# Design review: a minibinder for a bacterial aromatic ring hydroxylase

The binder covers a surface of this bacterial aromatic ring hydroxylase formed by a helix, the exposed edge of a neighboring strand, and loops bearing methionine, proline and aromatic side chains. The center is largely nonpolar, with charged residues around the rim. All structures and binding outcomes described here come from computation, with no experimental measurements behind them.

Target sequence: MHTTESVREALKQIKDPELNCDIVSLGLVYAIRIPDAKHVEVDVTFTSMGCPAGPYILSEVQRVINELDGSPDGTVNLVWEPAWTKDRIDPLVRDELMGGI

Starting binder, 92 residues: SLRARMRRDRAIWERAVEKLVDQLGRGKANFRFPEAYSGKIYPVNTSKGLIEYVEAELNLMIREAKNPEYIEFAKELREEMVALAKRLIAQQ

Predicted starting complex, target first:
């Protein structure tokens, strides 16, 4: 049985190849929906339009969902709204990622 | 450097296309991609849908890029990645 928390934890294995930081900490996972035990739906975004890492991230989200126990039917939605901003970065990671002054 | 960035981006794209085609061939590709400005949805669960997705993402890269040399790289990459996807799909 999957929960939004267990799916979110699994998605942490996916790192943005430019930032070398996981997509959950970056705030790229906008929603996780589990309508039933056989279906998982994930909304993801990118840090910018035209990001070269986008297709890689989408393929990795799809892979992680496909590998969940019970092999649920996974849907990945790319969403652009609301636009991503750096305020979505996890505060615990933000200072390290942004660098100290 | 710009050349190092282009080499990295090409490698990321090649790996992504290989993964997307493999997922498609195994019946495990099920993602939807809206075009950024129009909101048109591209379902990526067929060969045609995958090709359209690759084209749409590269067109977005070309549109958002500012450096003329990078723009030309992205145009070449688009042709290369569409050709790669078609070749890999045909090998399924």

The binder's first helix lies against target P52, P55, Y56 and S59. Its strand pairs with the target's through backbone hydrogen bonds to V76 and L78, and its second helix covers target M49, G50, P55 and L58. Every edit is to the binder, and each mutant is built on and compared with the incumbent, the best design so far.

## 1. Positions 36 and 61

This mutant combines A to F at position 36 with M to N at position 61. The alanine sits in a loop against target M49 and W80, while the methionine reaches from the second helix to target G50 and P52. The pair ranks lower, so the starting design remains the incumbent.

The phenylalanine keeps the alanine's partners. The asparagine hydrogen-bonds to the backbone of target G50 but leaves P52. Extra bulk in the loop or lost nonpolar contact could be responsible, and this mutant cannot separate them.

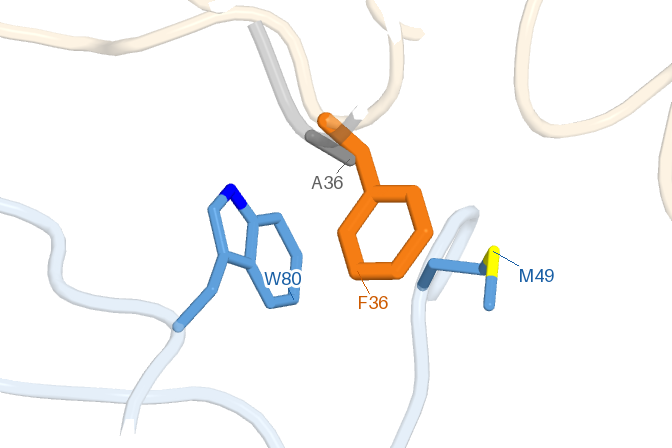
A to F at position 36, with the old side chain in gray, the new one in orange, and target M49 and W80 in blue. Throughout, dashed lines are the polar contacts of just the one model drawn; the text goes by what most predictions agree on, which may be fewer bonds.

## 2. Position 60

The edit L to K at position 60 replaces a second-helix leucine nestled against target M49, G50 and W80. Predicted binding is sharply reduced, and the edit is dropped. The lysine cannot be placed reliably, so its contacts are unknown. A likely cause is the cost of burying a charge in a nonpolar patch.

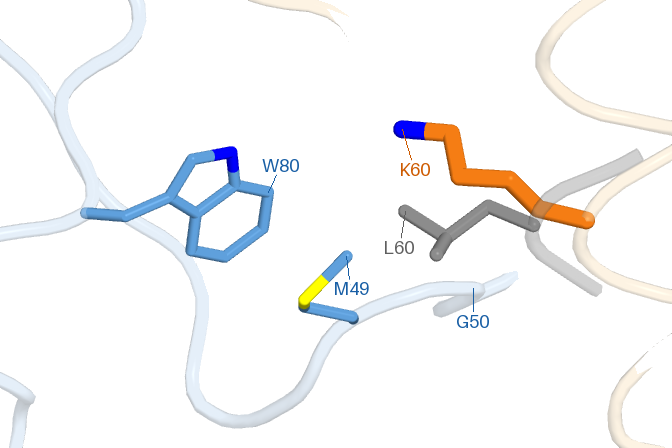
L to K at position 60, with target M49, G50 and W80.

## 3. Position 57

Also in the second helix, E to Y at position 57 replaces a glutamate resting on target P55. Predicted binding is essentially unchanged, and the incumbent stays.

The tyrosine reaches target F46, G50 and C51 as well as P55, and hydrogen-bonds to the C51 backbone. Elsewhere, the binder's first helix both gains and loses contacts. The ring looks suited to this nonpolar surface, but its wider reach brings no clear advantage in this design.

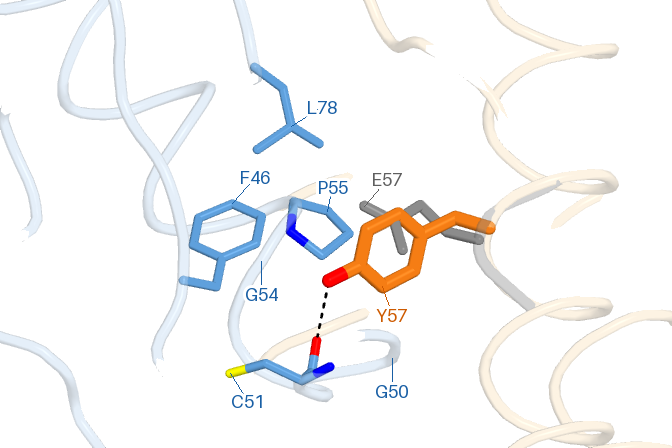
E to Y at position 57, among target F46, G50, C51 and P55.

## 4. Position 61

M to S at position 61 shortens the side chain lying over target G50 and P52. The calculation disfavors it, and methionine is retained. Serine only grazes target G50, and binder L60 loses contact with target W80, suggesting that the methionine supports packing in this corner of the starting design.

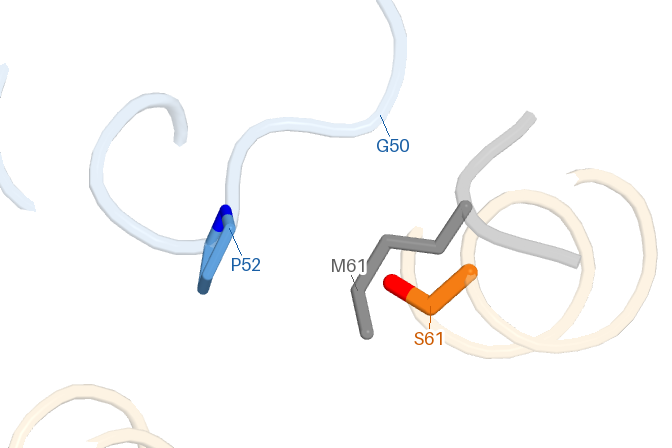
M to S at position 61, beside target G50 and P52.

## 5. Positions 31 and 53

F to I at position 31 comes with Y to F at position 53. The original phenylalanine, on the strand, touches target L58 and V76, and the tyrosine, on the second helix, touches target P55 and L58. This mutant ranks higher and becomes the incumbent, carrying both edits forward.

Binder I31 stays against target L58, and binder F53 keeps the tyrosine's partners. Binder I12 now meets target Y56, and binder W13 hydrogen-bonds to the backbone of target P52. Trimming bulk and removing a hydroxyl may let the binder settle better around target L58, though neither edit can be credited alone.

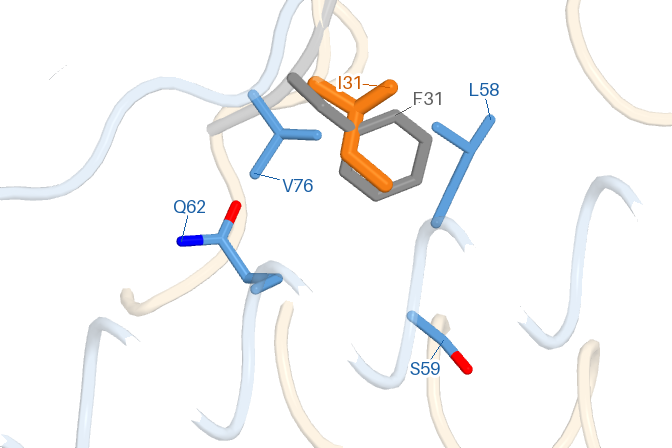
F to I at position 31, with target L58, S59, Q62 and V76.

## 6. Positions 15 and 61

Here R to T at position 15 accompanies M to S at position 61. The first-helix arginine only brushes target Y56, while the methionine covers target G50 and P52. The mutant ranks about level with the incumbent, and neither edit is kept.

Threonine settles against target Y56 as binder I12 loses that contact, and serine hydrogen-bonds to the backbone of target G50. Either new interaction might offset the missing methionine.

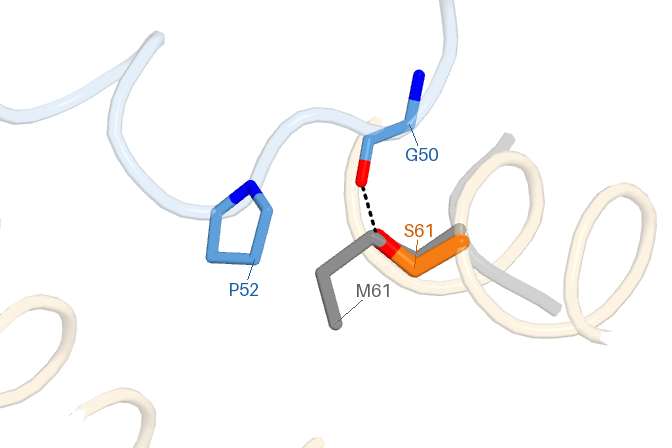
M to S at position 61, near target G50 and P52.

## 7. Position 13

W to V at position 13 removes a first-helix tryptophan that lies against target P52 and P55 and hydrogen-bonds to the P52 backbone. The edit is expected neither to help nor to hurt, and it is set aside. Valine retains only the nonpolar contact with target P52, while binder E64 gains one with target G50. The large ring therefore seems dispensable here.

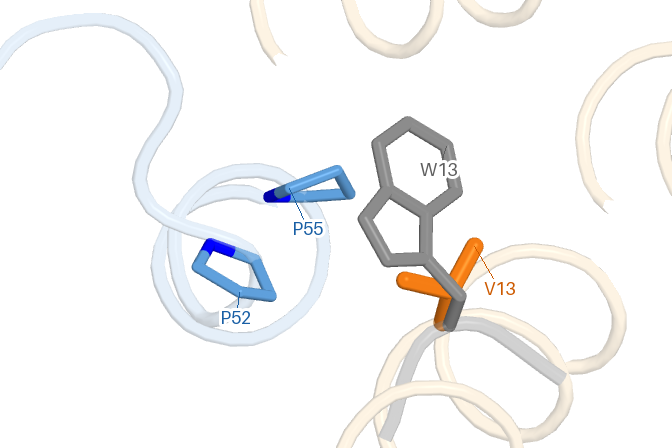
W to V at position 13, with target P52 and P55.

## 8. Position 36

A to P at position 36 alters a loop residue that, in the incumbent, has no consistent contact with the target. The edit is predicted to improve binding and joins the incumbent.

Proline fits against target M49 and W80. At the other end of the strand, binder K28 gains hydrogen bonds to the backbone of target S71 and P72. Proline restricts backbone motion, so it may steady the loop while offering a compact nonpolar surface.

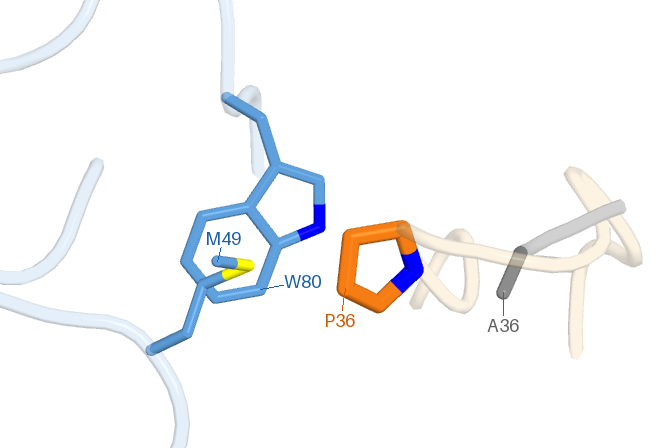
A to P at position 36, beside target M49 and W80.

## 9. Position 87

R to E at position 87 reverses a charge on the third helix, where the arginine makes no lasting target contact. The mutant ranks far lower and is discarded.

The glutamate does not engage the target either. Binder K28 loses its bonds to target S71 and P72, and binder K19 leaves target S59. The reversal may disturb the binder's own fold or charge balance, but direct contacts do not explain the drop.

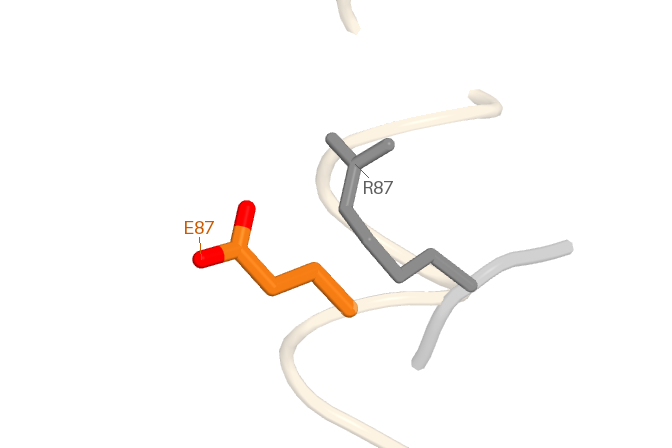
R to E at position 87, with no target residue near enough to draw.

## 10. Position 57

E to R at position 57 reverses the charge of the glutamate next to target P55. Predicted binding is about the same, leaving the incumbent in place. Arginine lies along target F46 and P55 and hydrogen-bonds to the backbone of target M49 and C51, while binder L60 loses target G50. The cost of partly burying a charge may cancel the benefit of those bonds.

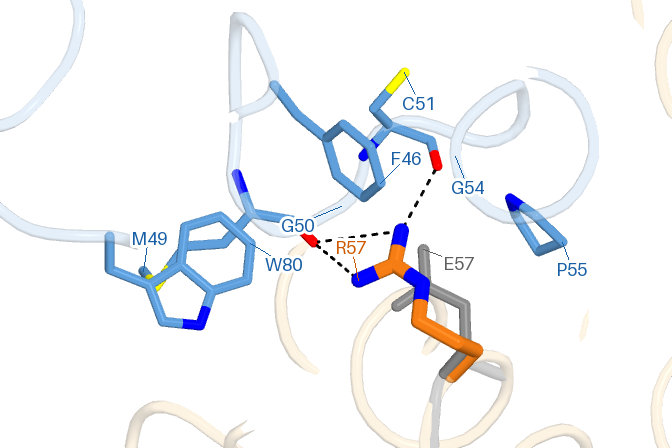
E to R at position 57, among target F46, M49, C51 and P55.

## 11. Position 61

M to S at position 61 now removes the methionine's cover of target G50 and P52 in a binder carrying I31, F53 and P36. The ranking hardly moves, and the edit is not adopted. Serine hydrogen-bonds to the backbone of target G50. That bond is absent in mutant 4, which may explain why the same edit is disfavored there.

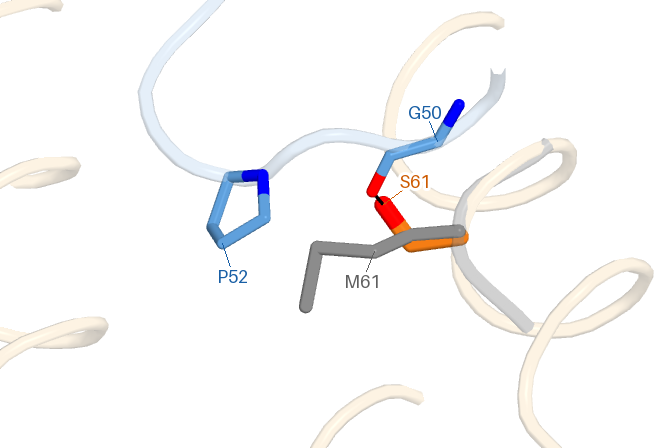
M to S at position 61, with target G50 and P52.

## 12. Position 57

E to Y at position 57 is made on the present incumbent, whose glutamate still touches target P55. The calculation favors this mutant, and it becomes the incumbent.

Tyrosine contacts target F46, C51 and P55 and hydrogen-bonds to the C51 backbone, although binder L60 loses target M49. An uncharged ring with a polar tip plausibly suits this patch better than glutamate or arginine. Similar contacts bring no gain in mutant 3, however, so the benefit appears to depend on the edits adopted since, in a way the contacts do not reveal.

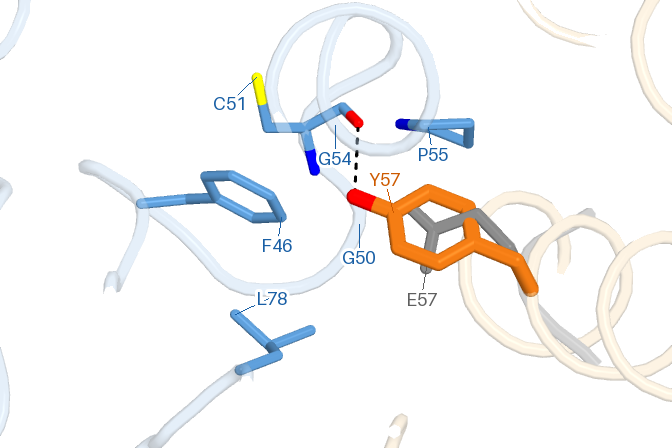
E to Y at position 57, with target F46, C51, P55 and their neighbors.

## 13. Position 16

A to W at position 16 enlarges a first-helix residue facing target P55 and Y56. Predicted binding shows little change, so alanine stays. Tryptophan keeps those partners and adds target S59. Binder K19 loses its contact with that serine and its salt bridge to target E60, but also escapes the like charge of target R63. These changes may roughly balance.

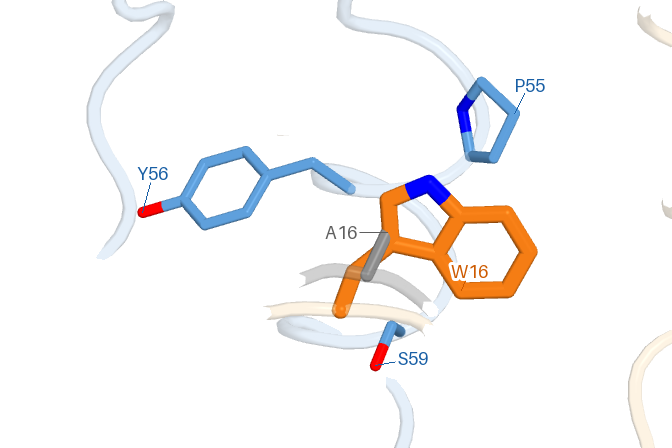
A to W at position 16, with target P55, Y56 and S59.

## 14. Position 29

A to L at position 29 extends a loop residue that just reaches target Q62. The mutant ranks alongside the incumbent and is not carried forward. Leucine makes fuller contact with that glutamine, but nonpolar contact with a polar side chain probably offers little.

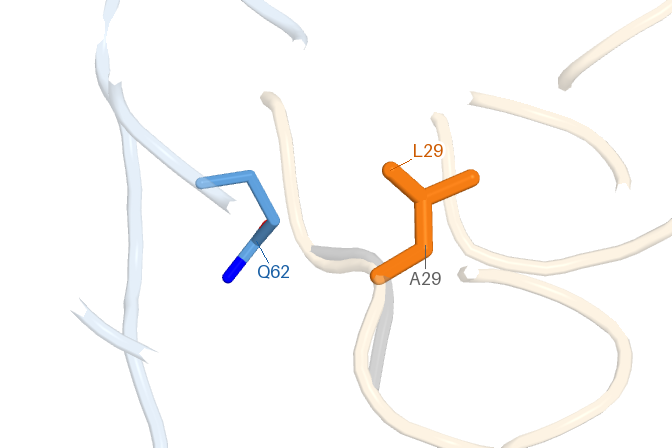
A to L at position 29, beside target Q62.

## 15. Position 31

I to L at position 31 changes the branching of the strand residue against target L58 and V76. The calculation has no clear preference, and isoleucine remains. Leucine touches the same residues, suggesting that either aliphatic shape fits this space.

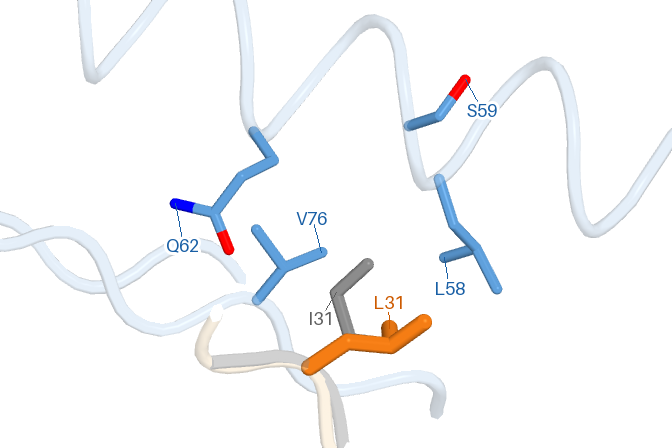
I to L at position 31, with target L58, S59, Q62 and V76.

## 16. Position 61

M to N at position 61, this time alone, replaces the methionine over target G50 and P52. Predicted binding is effectively unchanged, and the incumbent stands. Asparagine hydrogen-bonds to the backbone of target G50, perhaps compensating for lost packing. This hints that phenylalanine at binder position 36 contributes to the decline in mutant 1, but the backgrounds differ.

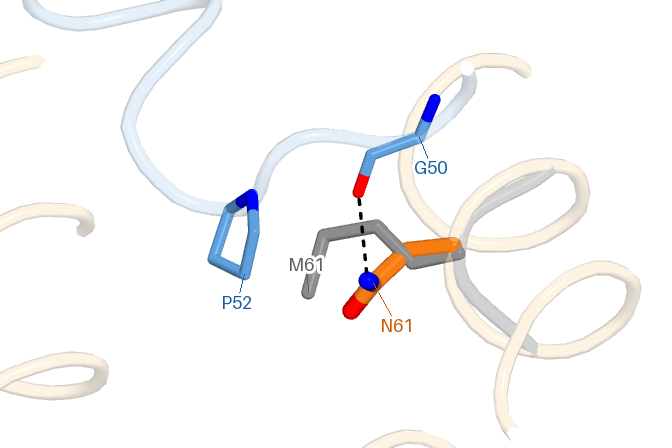
M to N at position 61, near target G50 and P52.

## 17. Positions 23 and 28

Q to L at position 23 is paired with K to S at position 28. The first-helix glutamine touches target Q62 and hydrogen-bonds to the backbone of target S59. The loop lysine lies against target N66, forms a salt bridge with D73 and bonds to the backbone of S71 and P72, while its own backbone bonds to target Q62 and N66. The mutant ranks about the same, and neither edit is retained.

Leucine rests against target S59 and Q62, and serine preserves only the bonds made by the lysine's backbone. The lost polar contacts may be worth little in water, or the leucine may make up for them.

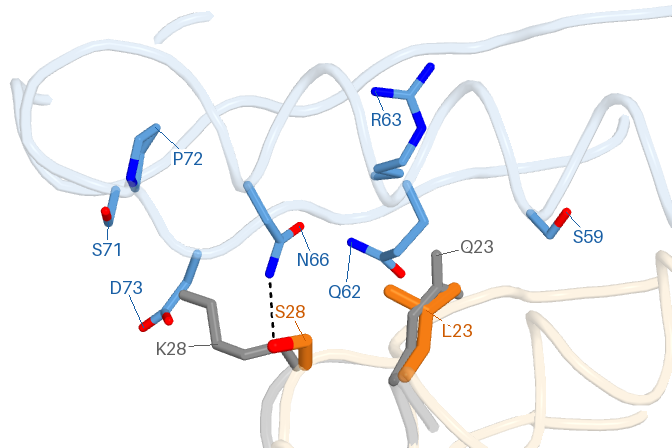
Q to L at position 23 and K to S at position 28, with target S59, Q62, N66, S71, P72 and D73.

## The final design

Mutant 12 is the best overall and ranks far higher than the start. It carries F to I at position 31, A to P at position 36, Y to F at position 53 and E to Y at position 57, and its interface is predicted with confidence.

Final sequence: SLRARMRRDRAIWERAVEKLVDQLGRGKANIRFPEPYSGKIYPVNTSKGLIEFVEAYLNLMIREAKNPEYIEFAKELREEMVALAKRLIAQQ

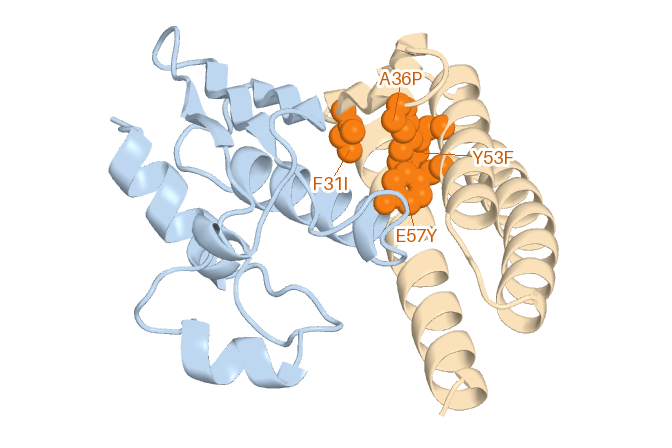
The final complex, with the target in pale blue, the binder in pale orange, and side chains that differ from the start as orange spheres.

## What this target wants from a binder

The predictions favor a strand at binder positions 30 to 34 paired with target V76 and L78, flanked by close nonpolar packing. Around target L58, they favor isoleucine or leucine at position 31 together with phenylalanine at 53. Over target M49, G50 and W80, they favor proline at 36 and leucine at 60. With these in place, tyrosine at 57 is expected to help, reaching target F46 and the C51 backbone.

Other binder positions are more permissive. In the later designs, position 61 accepts methionine or a small polar residue that bonds to target G50. A smaller side chain at 13, or a larger one at 16 or 29, leaves predicted binding about the same, so added contact alone is a poor guide.

The predictions most strongly disfavor lysine at binder position 60, in the nonpolar patch, and glutamate in place of binder R87, even though that position makes no lasting contact with the target.